# Designing a helical minibinder for an ASCH domain-containing protein

The site on this ASCH domain-containing protein from the Terrabacteria group mixes aromatic and aliphatic side chains with charged residues and exposed loop backbone. A binder has to cover the greasy surface while giving nearby polar groups partners to replace the water it displaces.

Target sequence: MYGLIMIKDYLDEILDGKKAFDARCYSTNKRGTIALVDSKKSSIVGLVDLIGVHPISVDEYCKWHATGKRAGMVFQVEDDDSVFYAYDFINPRRLARPIKITKTGRVWTAIDDSVKKEFIFQQRLF

Starting design, 64 residues in two helices: MDKIIKLFIKMFISLIKNFFKRLRDIISSGNPKDIKEKIKKLINEFFEDLDRFFEMVEIELEEQ

Structure prediction before any mutation:
């Protein structure tokens, strides 16, 4: 199983049901259950099911990153036909407690079998 | 890669332009007492936005 490394603010919006996809520069062929990993704390916060990838415009990419209520994250980018990607999620679910890991990359990280045991334990408690 | 870097440069420029526009608006129309608090808030929000933006850039520029 893989974890997707993400900025905490966006990760929380996905797990809270406020965002249904992650906006990225590159596509992926990964599918199925993945962990969402807090980039700064290197911790799994929840799980989603990655069911597909669809293309998005520069405008959609920028609007997706313009999160929160502040005008400071307004991006006015005048371009064009560049293609970016949405990773489509269903079944967002938070862990009862975040699980600290060692990251093996900046975008994707491998999730150890010992961490999978912790998922099963937390699911039985809740 | 060149289009991704070009996009990030344009996004960064947009953050800077918006910051200076908001700063000019506060200075031009504010009560002197309110100006200090509004500028403090603007600066704090700008640093939070920069931290998030650079975190995004660091993640997205990792090789695949």
């Amino acid at each position: 199983m893989y974890g997707l490394i993400m900025i905490k603010d966006y990760l929380d919006e996905i797990l809270d049901g406020k965002k249904a996809f992650d906006a990225r520069c590159y596509s992926t062929n990964k599918r199925g259950t993945i962990a969402l990993v807090d980039s700064k704390k290197s911790s799994i916060v929840g799980l989603v099911d990655l069911i597909g990838v669809h293309p998005i415009s520069v405008d959609e990419y920028c609007k997706w990153h313009a999160t929160g209520k502040r005008a400071g994250m307004v991006f006015q980018v005048e371009d064009d036909d560049s293609v970016f990607y949405a990773y489509d999620f269903i079944n967002p679910r938070r862990l009862a407690r975040p699980i600290k890991i060692t990251k093996t990359g900046r975008v994707w990280t491998a999730i150890d079998d010992s961490v999978k045991k912790e998922f099963i334990f937390q699911q039985r408690l809740f | 890669m060149d289009k991704i870097i070009k996009l990030f440069i344009k996004m960064f420029i947009s953050l800077i332009k918006n910051f200076f526009k908001r700063l000019r608006d506060i200075i031009s129309s504010g009560n002197p007492k309110d100006i200090k608090e509004k500028i403090k808030k603007l600066i704090n929000e700008f640093f939070e936005d920069l931290d998030r933006f650079f975190e995004m850039v660091e993640i997205e520029l990792e090789e695949q």

All structures and binding outcomes here are computed predictions, not measurements. Changes are made to the binder, and each variant is compared with the working design, the best up to that point.

## M11F, E60M

With M11F and E60M, the variant ranks worse than the starting design. F11 keeps target C62 and F75 but trades Y61 for V77, and the pose shifts. Binder E60 hydrogen-bonds to target Y61 and the C25 backbone, whereas methionine only rests against Y61. Losing those bonds may contribute.

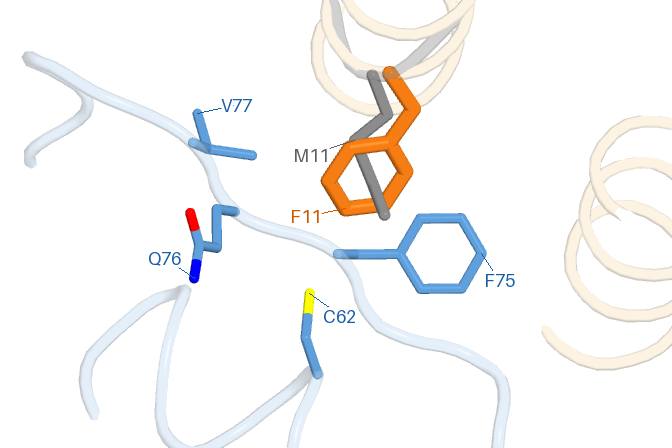
M11F near target C62, F75 and V77, with the old binder laid onto the new pose (old side chain gray, new orange, target blue). Throughout, dashed lines are the polar contacts of just the one model drawn; the description keeps to bonds found in a majority of the models.

## M11V, S14H, D51Y, E60L

Combining M11V, S14H, D51Y and E60L scores far below the working design, with no reliable pose. Valine has less reach than methionine, and histidine crowds a serine site bonded to the target's V74 and Q76 backbone. The acids that engage target K40 and Y61 also disappear, so no single cause stands out.

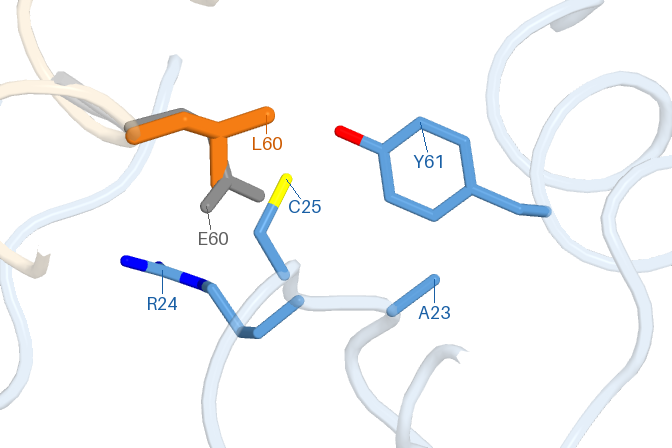
E60L beside target R24, C25 and Y61, laid onto the earlier pose.

## M11W, E48D, R52I, M56S

The variant carrying M11W, E48D, R52I and M56S ranks far worse and cannot be placed confidently. Tryptophan may be too large between target Y61, C62 and F75. The other changes shorten the acid paired with target R70, remove a salt bridge to D9 and shrink the side chain against H65.

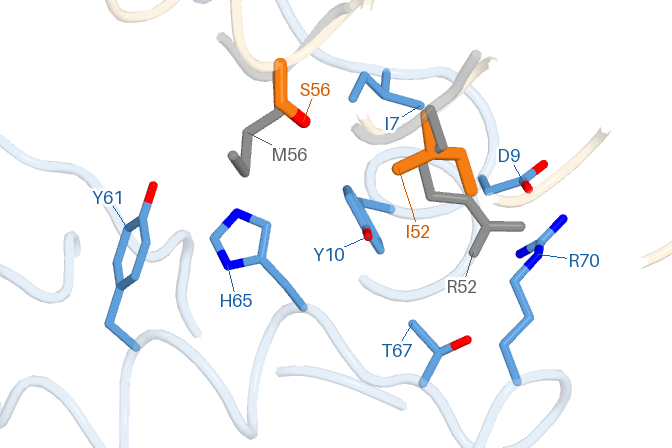
R52I and M56S near target I7, D9, H65 and R70.

## I59P, E60F

I59P with E60F scores far below the working design, leaving the docking uncertain. Proline replaces a residue lying against target M6 and probably distorts the second helix. Phenylalanine cannot make the glutamate's hydrogen bonds.

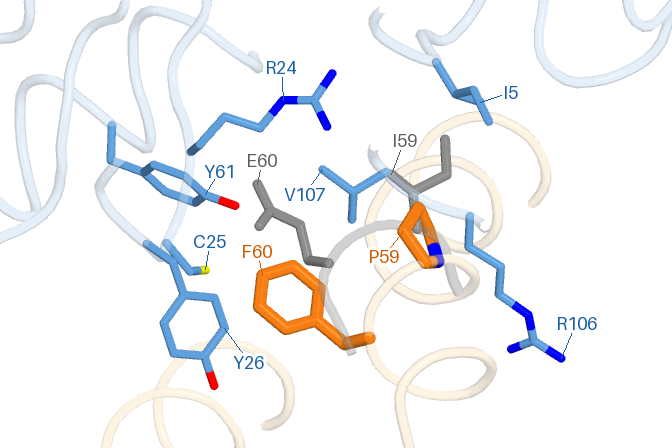
I59P and E60F near target I5, C25 and Y61, laid onto the earlier pose.

## F8L, R22Q, E55Y, M56F

Together, F8L, R22Q, E55Y and M56F rank far worse, and no dependable pose emerges. Binder E55 hydrogen-bonds to target S39 and M56 leans on H65, so neighbouring rings here may not fit. F8L also alters the contact with target C25, while binder R22 is peripheral.

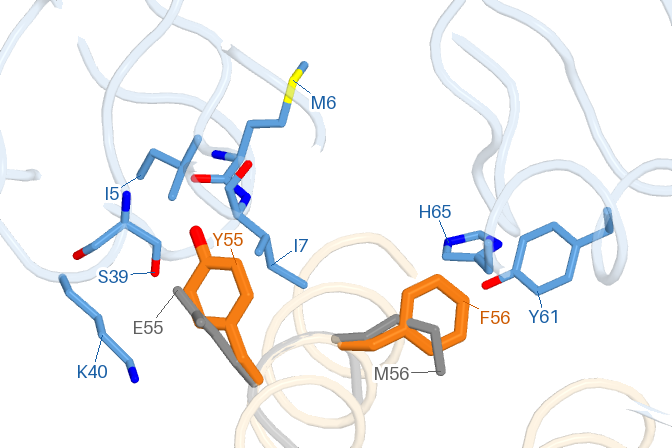
E55Y and M56F near target S39, K40 and H65, laid onto the earlier pose.

## I4L, L7I, R52I, E62S

I4L, L7I, R52I and E62S give a variant that ranks better and becomes the working design. Binder R52 pairs with target D9 but also sits close to the positive R70. Isoleucine removes that repulsion and nestles against target I7, Y10, R70 and M73, which plausibly outweighs the lost salt bridge. Its presence in an earlier losing variant shows how companion changes can obscure a residue's effect.

Binder L4 now meets target C25 and F84, and binder I7 meets V58, D79 and F84. S62 touches target R106 without the former salt bridge. The gain belongs to the group as a whole.

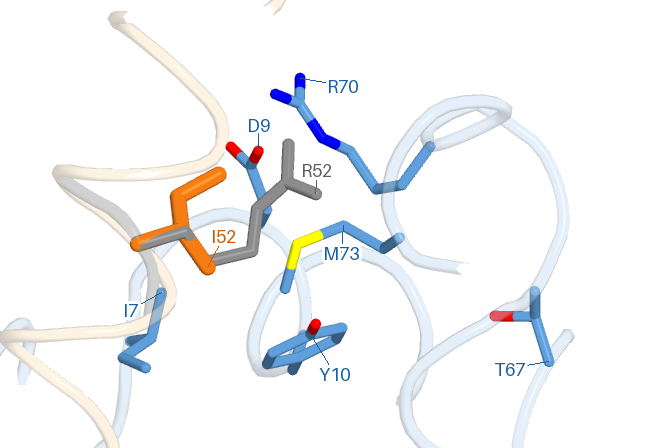
R52I among target I7, D9, Y10, R70 and M73.

## F8V, M11W, R22V, E55T

The set F8V, M11W, R22V and E55T scores far below the new working design, without a credible pose. Valine removes a ring now resting on target Y61, and tryptophan again enlarges binder position 11. Threonine may be too short to reach target S39.

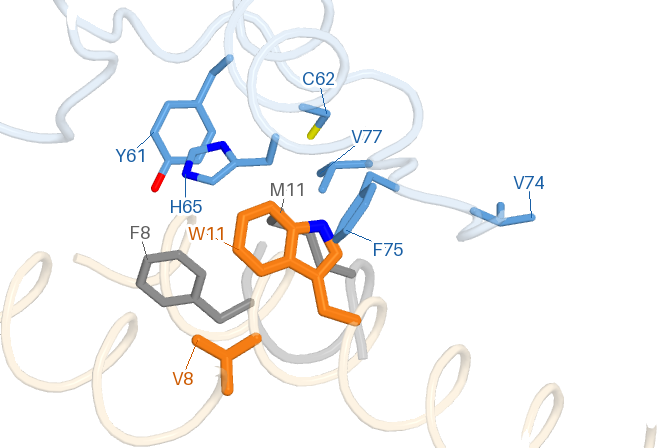
F8V and M11W near target Y61, C62 and F75.

## S14T, R22H

S14T plus R22H ranks worse. Binder S14 lies against target F75 and hydrogen-bonds to the Q76 backbone, but threonine only grazes V74 and F75. Its extra methyl may keep the hydroxyl from approaching. H22 loses what was only a faint contact, making S14T the likelier cause.

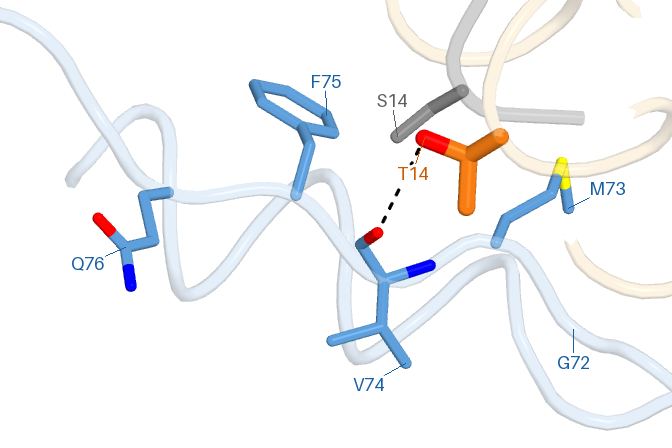
S14T beside target V74, F75 and Q76.

## K3Y, D49Y, E60W, E63L

With K3Y, D49Y, E60W and E63L, the variant scores far below the working design and finds no convincing placement. The tyrosines remove salt bridges to target D81 and R70, while tryptophan replaces the carboxylate bonded to C25 and Y61. Binder E63 has little contact to lose.

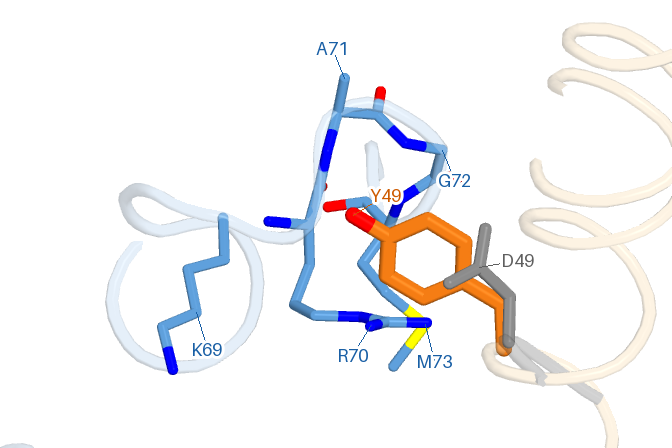
D49Y near target R70, G72 and M73, laid onto the earlier pose.

## F53G, E55L

Pairing F53G with E55L ranks far worse, with the pose unresolved. Glycine strips away a ring touching target F75 and tends to loosen helices. Leucine could still cover target I7 but cannot hydrogen-bond to S39.

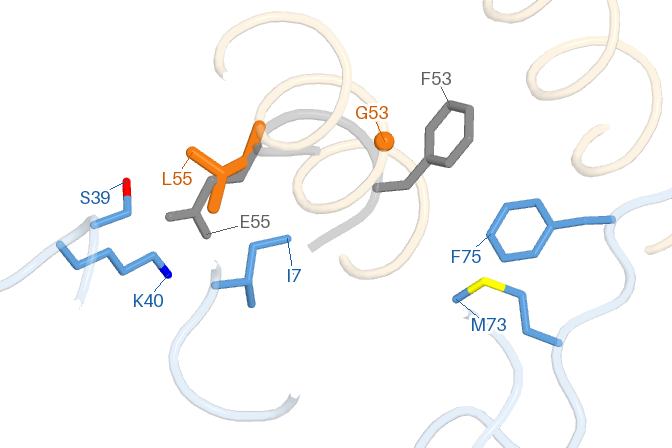
F53G and E55L near target I7, S39, K40 and F75.

## D49S, E60R

D49S and E60R together score far below the working design and yield no trustworthy pose. Serine gives up the salt bridge to target R70. Arginine puts a positive charge beside target R24 and, as a donor, is probably a poor substitute for an accepting carboxylate.

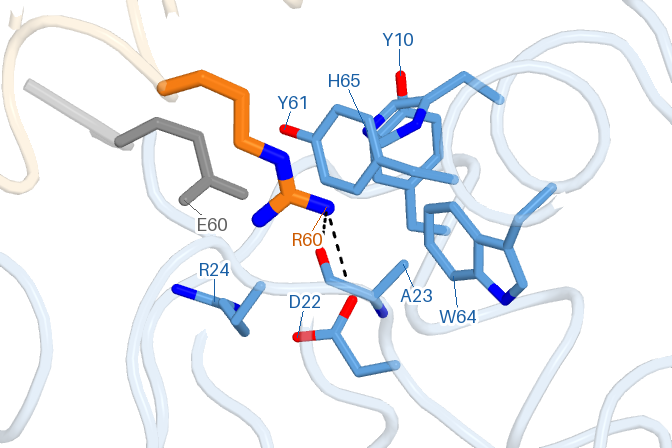
E60R near target D22, R24 and Y61.

## E60Y, E63K

The E60Y, E63K variant ranks far worse, and its position on the target is uncertain. Binder position 63 only brushes target Y26, so suspicion falls on position 60. Tyrosine can hydrogen-bond, but probably not with glutamate's geometry.

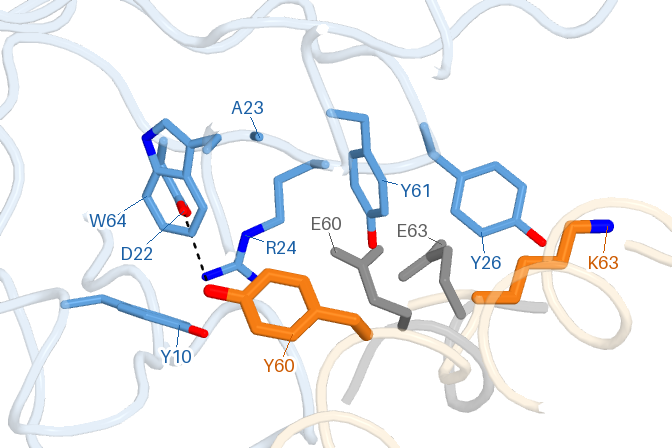
E60Y and E63K near target R24, Y26 and Y61.

## F8L, D49Q, F53I, E63M

F8L, D49Q, F53I and E63M score far below the working design, although the variant still docks. L8 loses target Y61, and neutral Q49 keeps M73 but not the R70 salt bridge. I53 still reaches target F75, while M63 finds no stable partner. Binder D51 also separates from target K40, so lost packing and lost charge pairing may both matter.

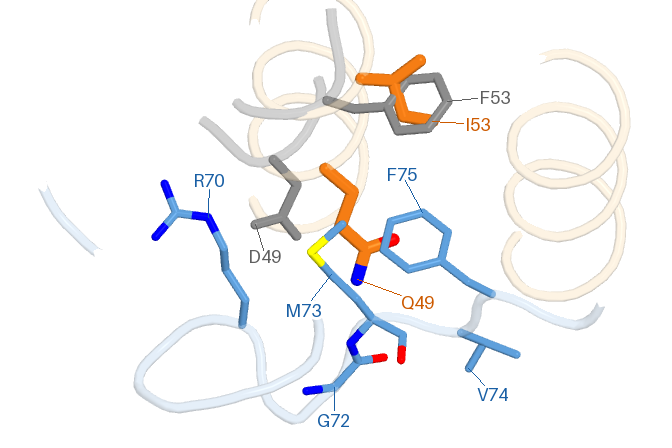
D49Q and F53I near target R70, M73 and F75.

## F8Y, I59V

F8Y with I59V ranks about level with the working design and is not kept. Y8 stays against target Y61 and adds a hydrogen bond, and V59 settles against target I5. Binder E60 meanwhile exchanges its bond to the target's C25 backbone for one to H65. These gains and losses may cancel.

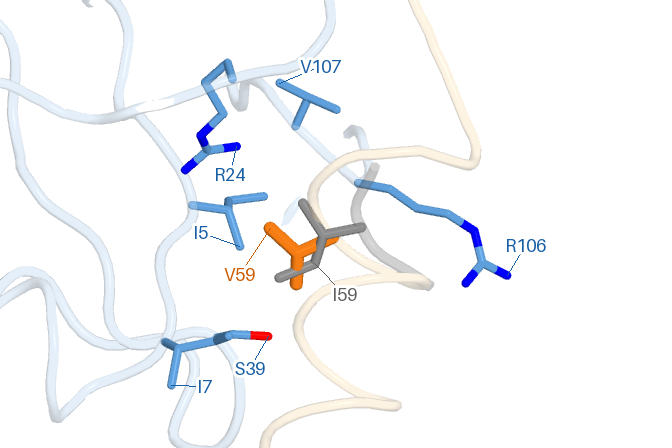
I59V near target I5, I7 and R24.

## M11F, D49L

Making M11F and D49L ranks worse. F11 keeps methionine's partners and adds target V77, but binder F8 moves off Y61 and E60 loses its bond to the C25 backbone. L49 touches target R70 without pairing with its charge. The added hydrophobic contact apparently does not compensate.

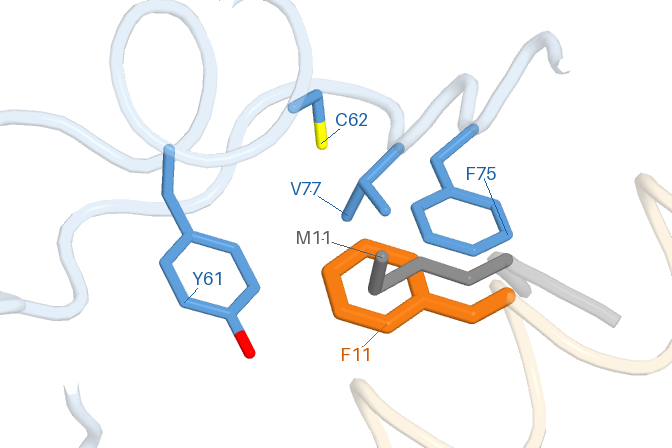
M11F among target Y61, C62, F75 and V77.

## K10Q, F19Y

K10Q with F19Y scores above the working design, and both are carried forward. Q10 keeps lysine's contact with target V77 and adds a hydrogen bond to the E78 backbone, a natural role for an amide. Y19 only skims target G72, so Q10 is the likelier contributor, though it is not tested alone.

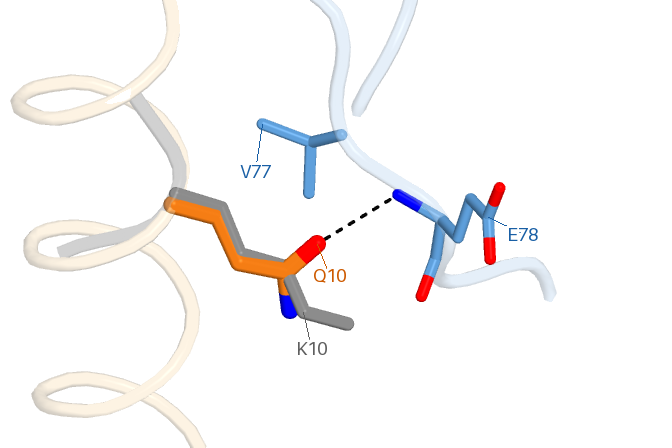
K10Q beside target V77 and E78.

## D51E, E63Y

D51E and E63Y together rank better and are kept. The longer E51 preserves the salt bridge to target K40. Y63 trades target V107 for C25 and stays against Y26, where a ring plausibly covers the surface better than a carboxylate. Binder E48 also gains a salt bridge to target K69, so the benefit may be spread out.

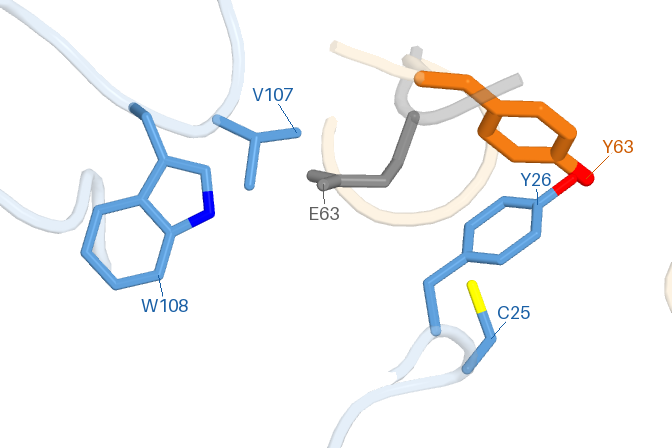
E63Y near target C25, Y26 and V107.

## The resulting design

The best design carries I4L, L7I, K10Q, F19Y, D51E, R52I, E62S and E63Y. It ranks far better than the start, with a confidently predicted interface.

Final sequence: MDKLIKIFIQMFISLIKNYFKRLRDIISSGNPKDIKEKIKKLINEFFEDLEIFFEMVEIELSYQ

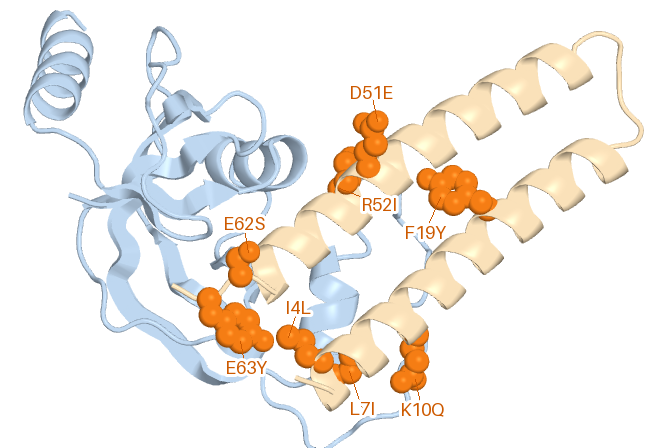
The final complex, target pale blue and binder pale orange, with changed side chains as orange spheres.

## What the target wants

The predictions favor a hydrophobic centre of moderately sized side chains. Binder L4 and I7 cover target F84, flexible M11 fits among Y61, C62 and F75, and I52 and M56 cover target I7 and Y10. Rings suit binder position 8, against target Y61, and position 63, against C25 and Y26.

Around this centre, the predictions favor well-placed polar groups. Binder Q10 and a small S14 bond to the target's E78 and Q76 backbone, E55 to S39, and E60 to Y61 and the C25 backbone. Acids at binder positions 48, 49 and 51 meet target K69, R70 and K40, while binder K3 pairs with D81.

Every variant replacing binder M11, S14, D49, E55 or E60 ranks worse, though always with other changes present. The predictions therefore favor keeping these residues and avoiding rings at position 11, positive charge near target R70 or R24, and proline or glycine in the second helix.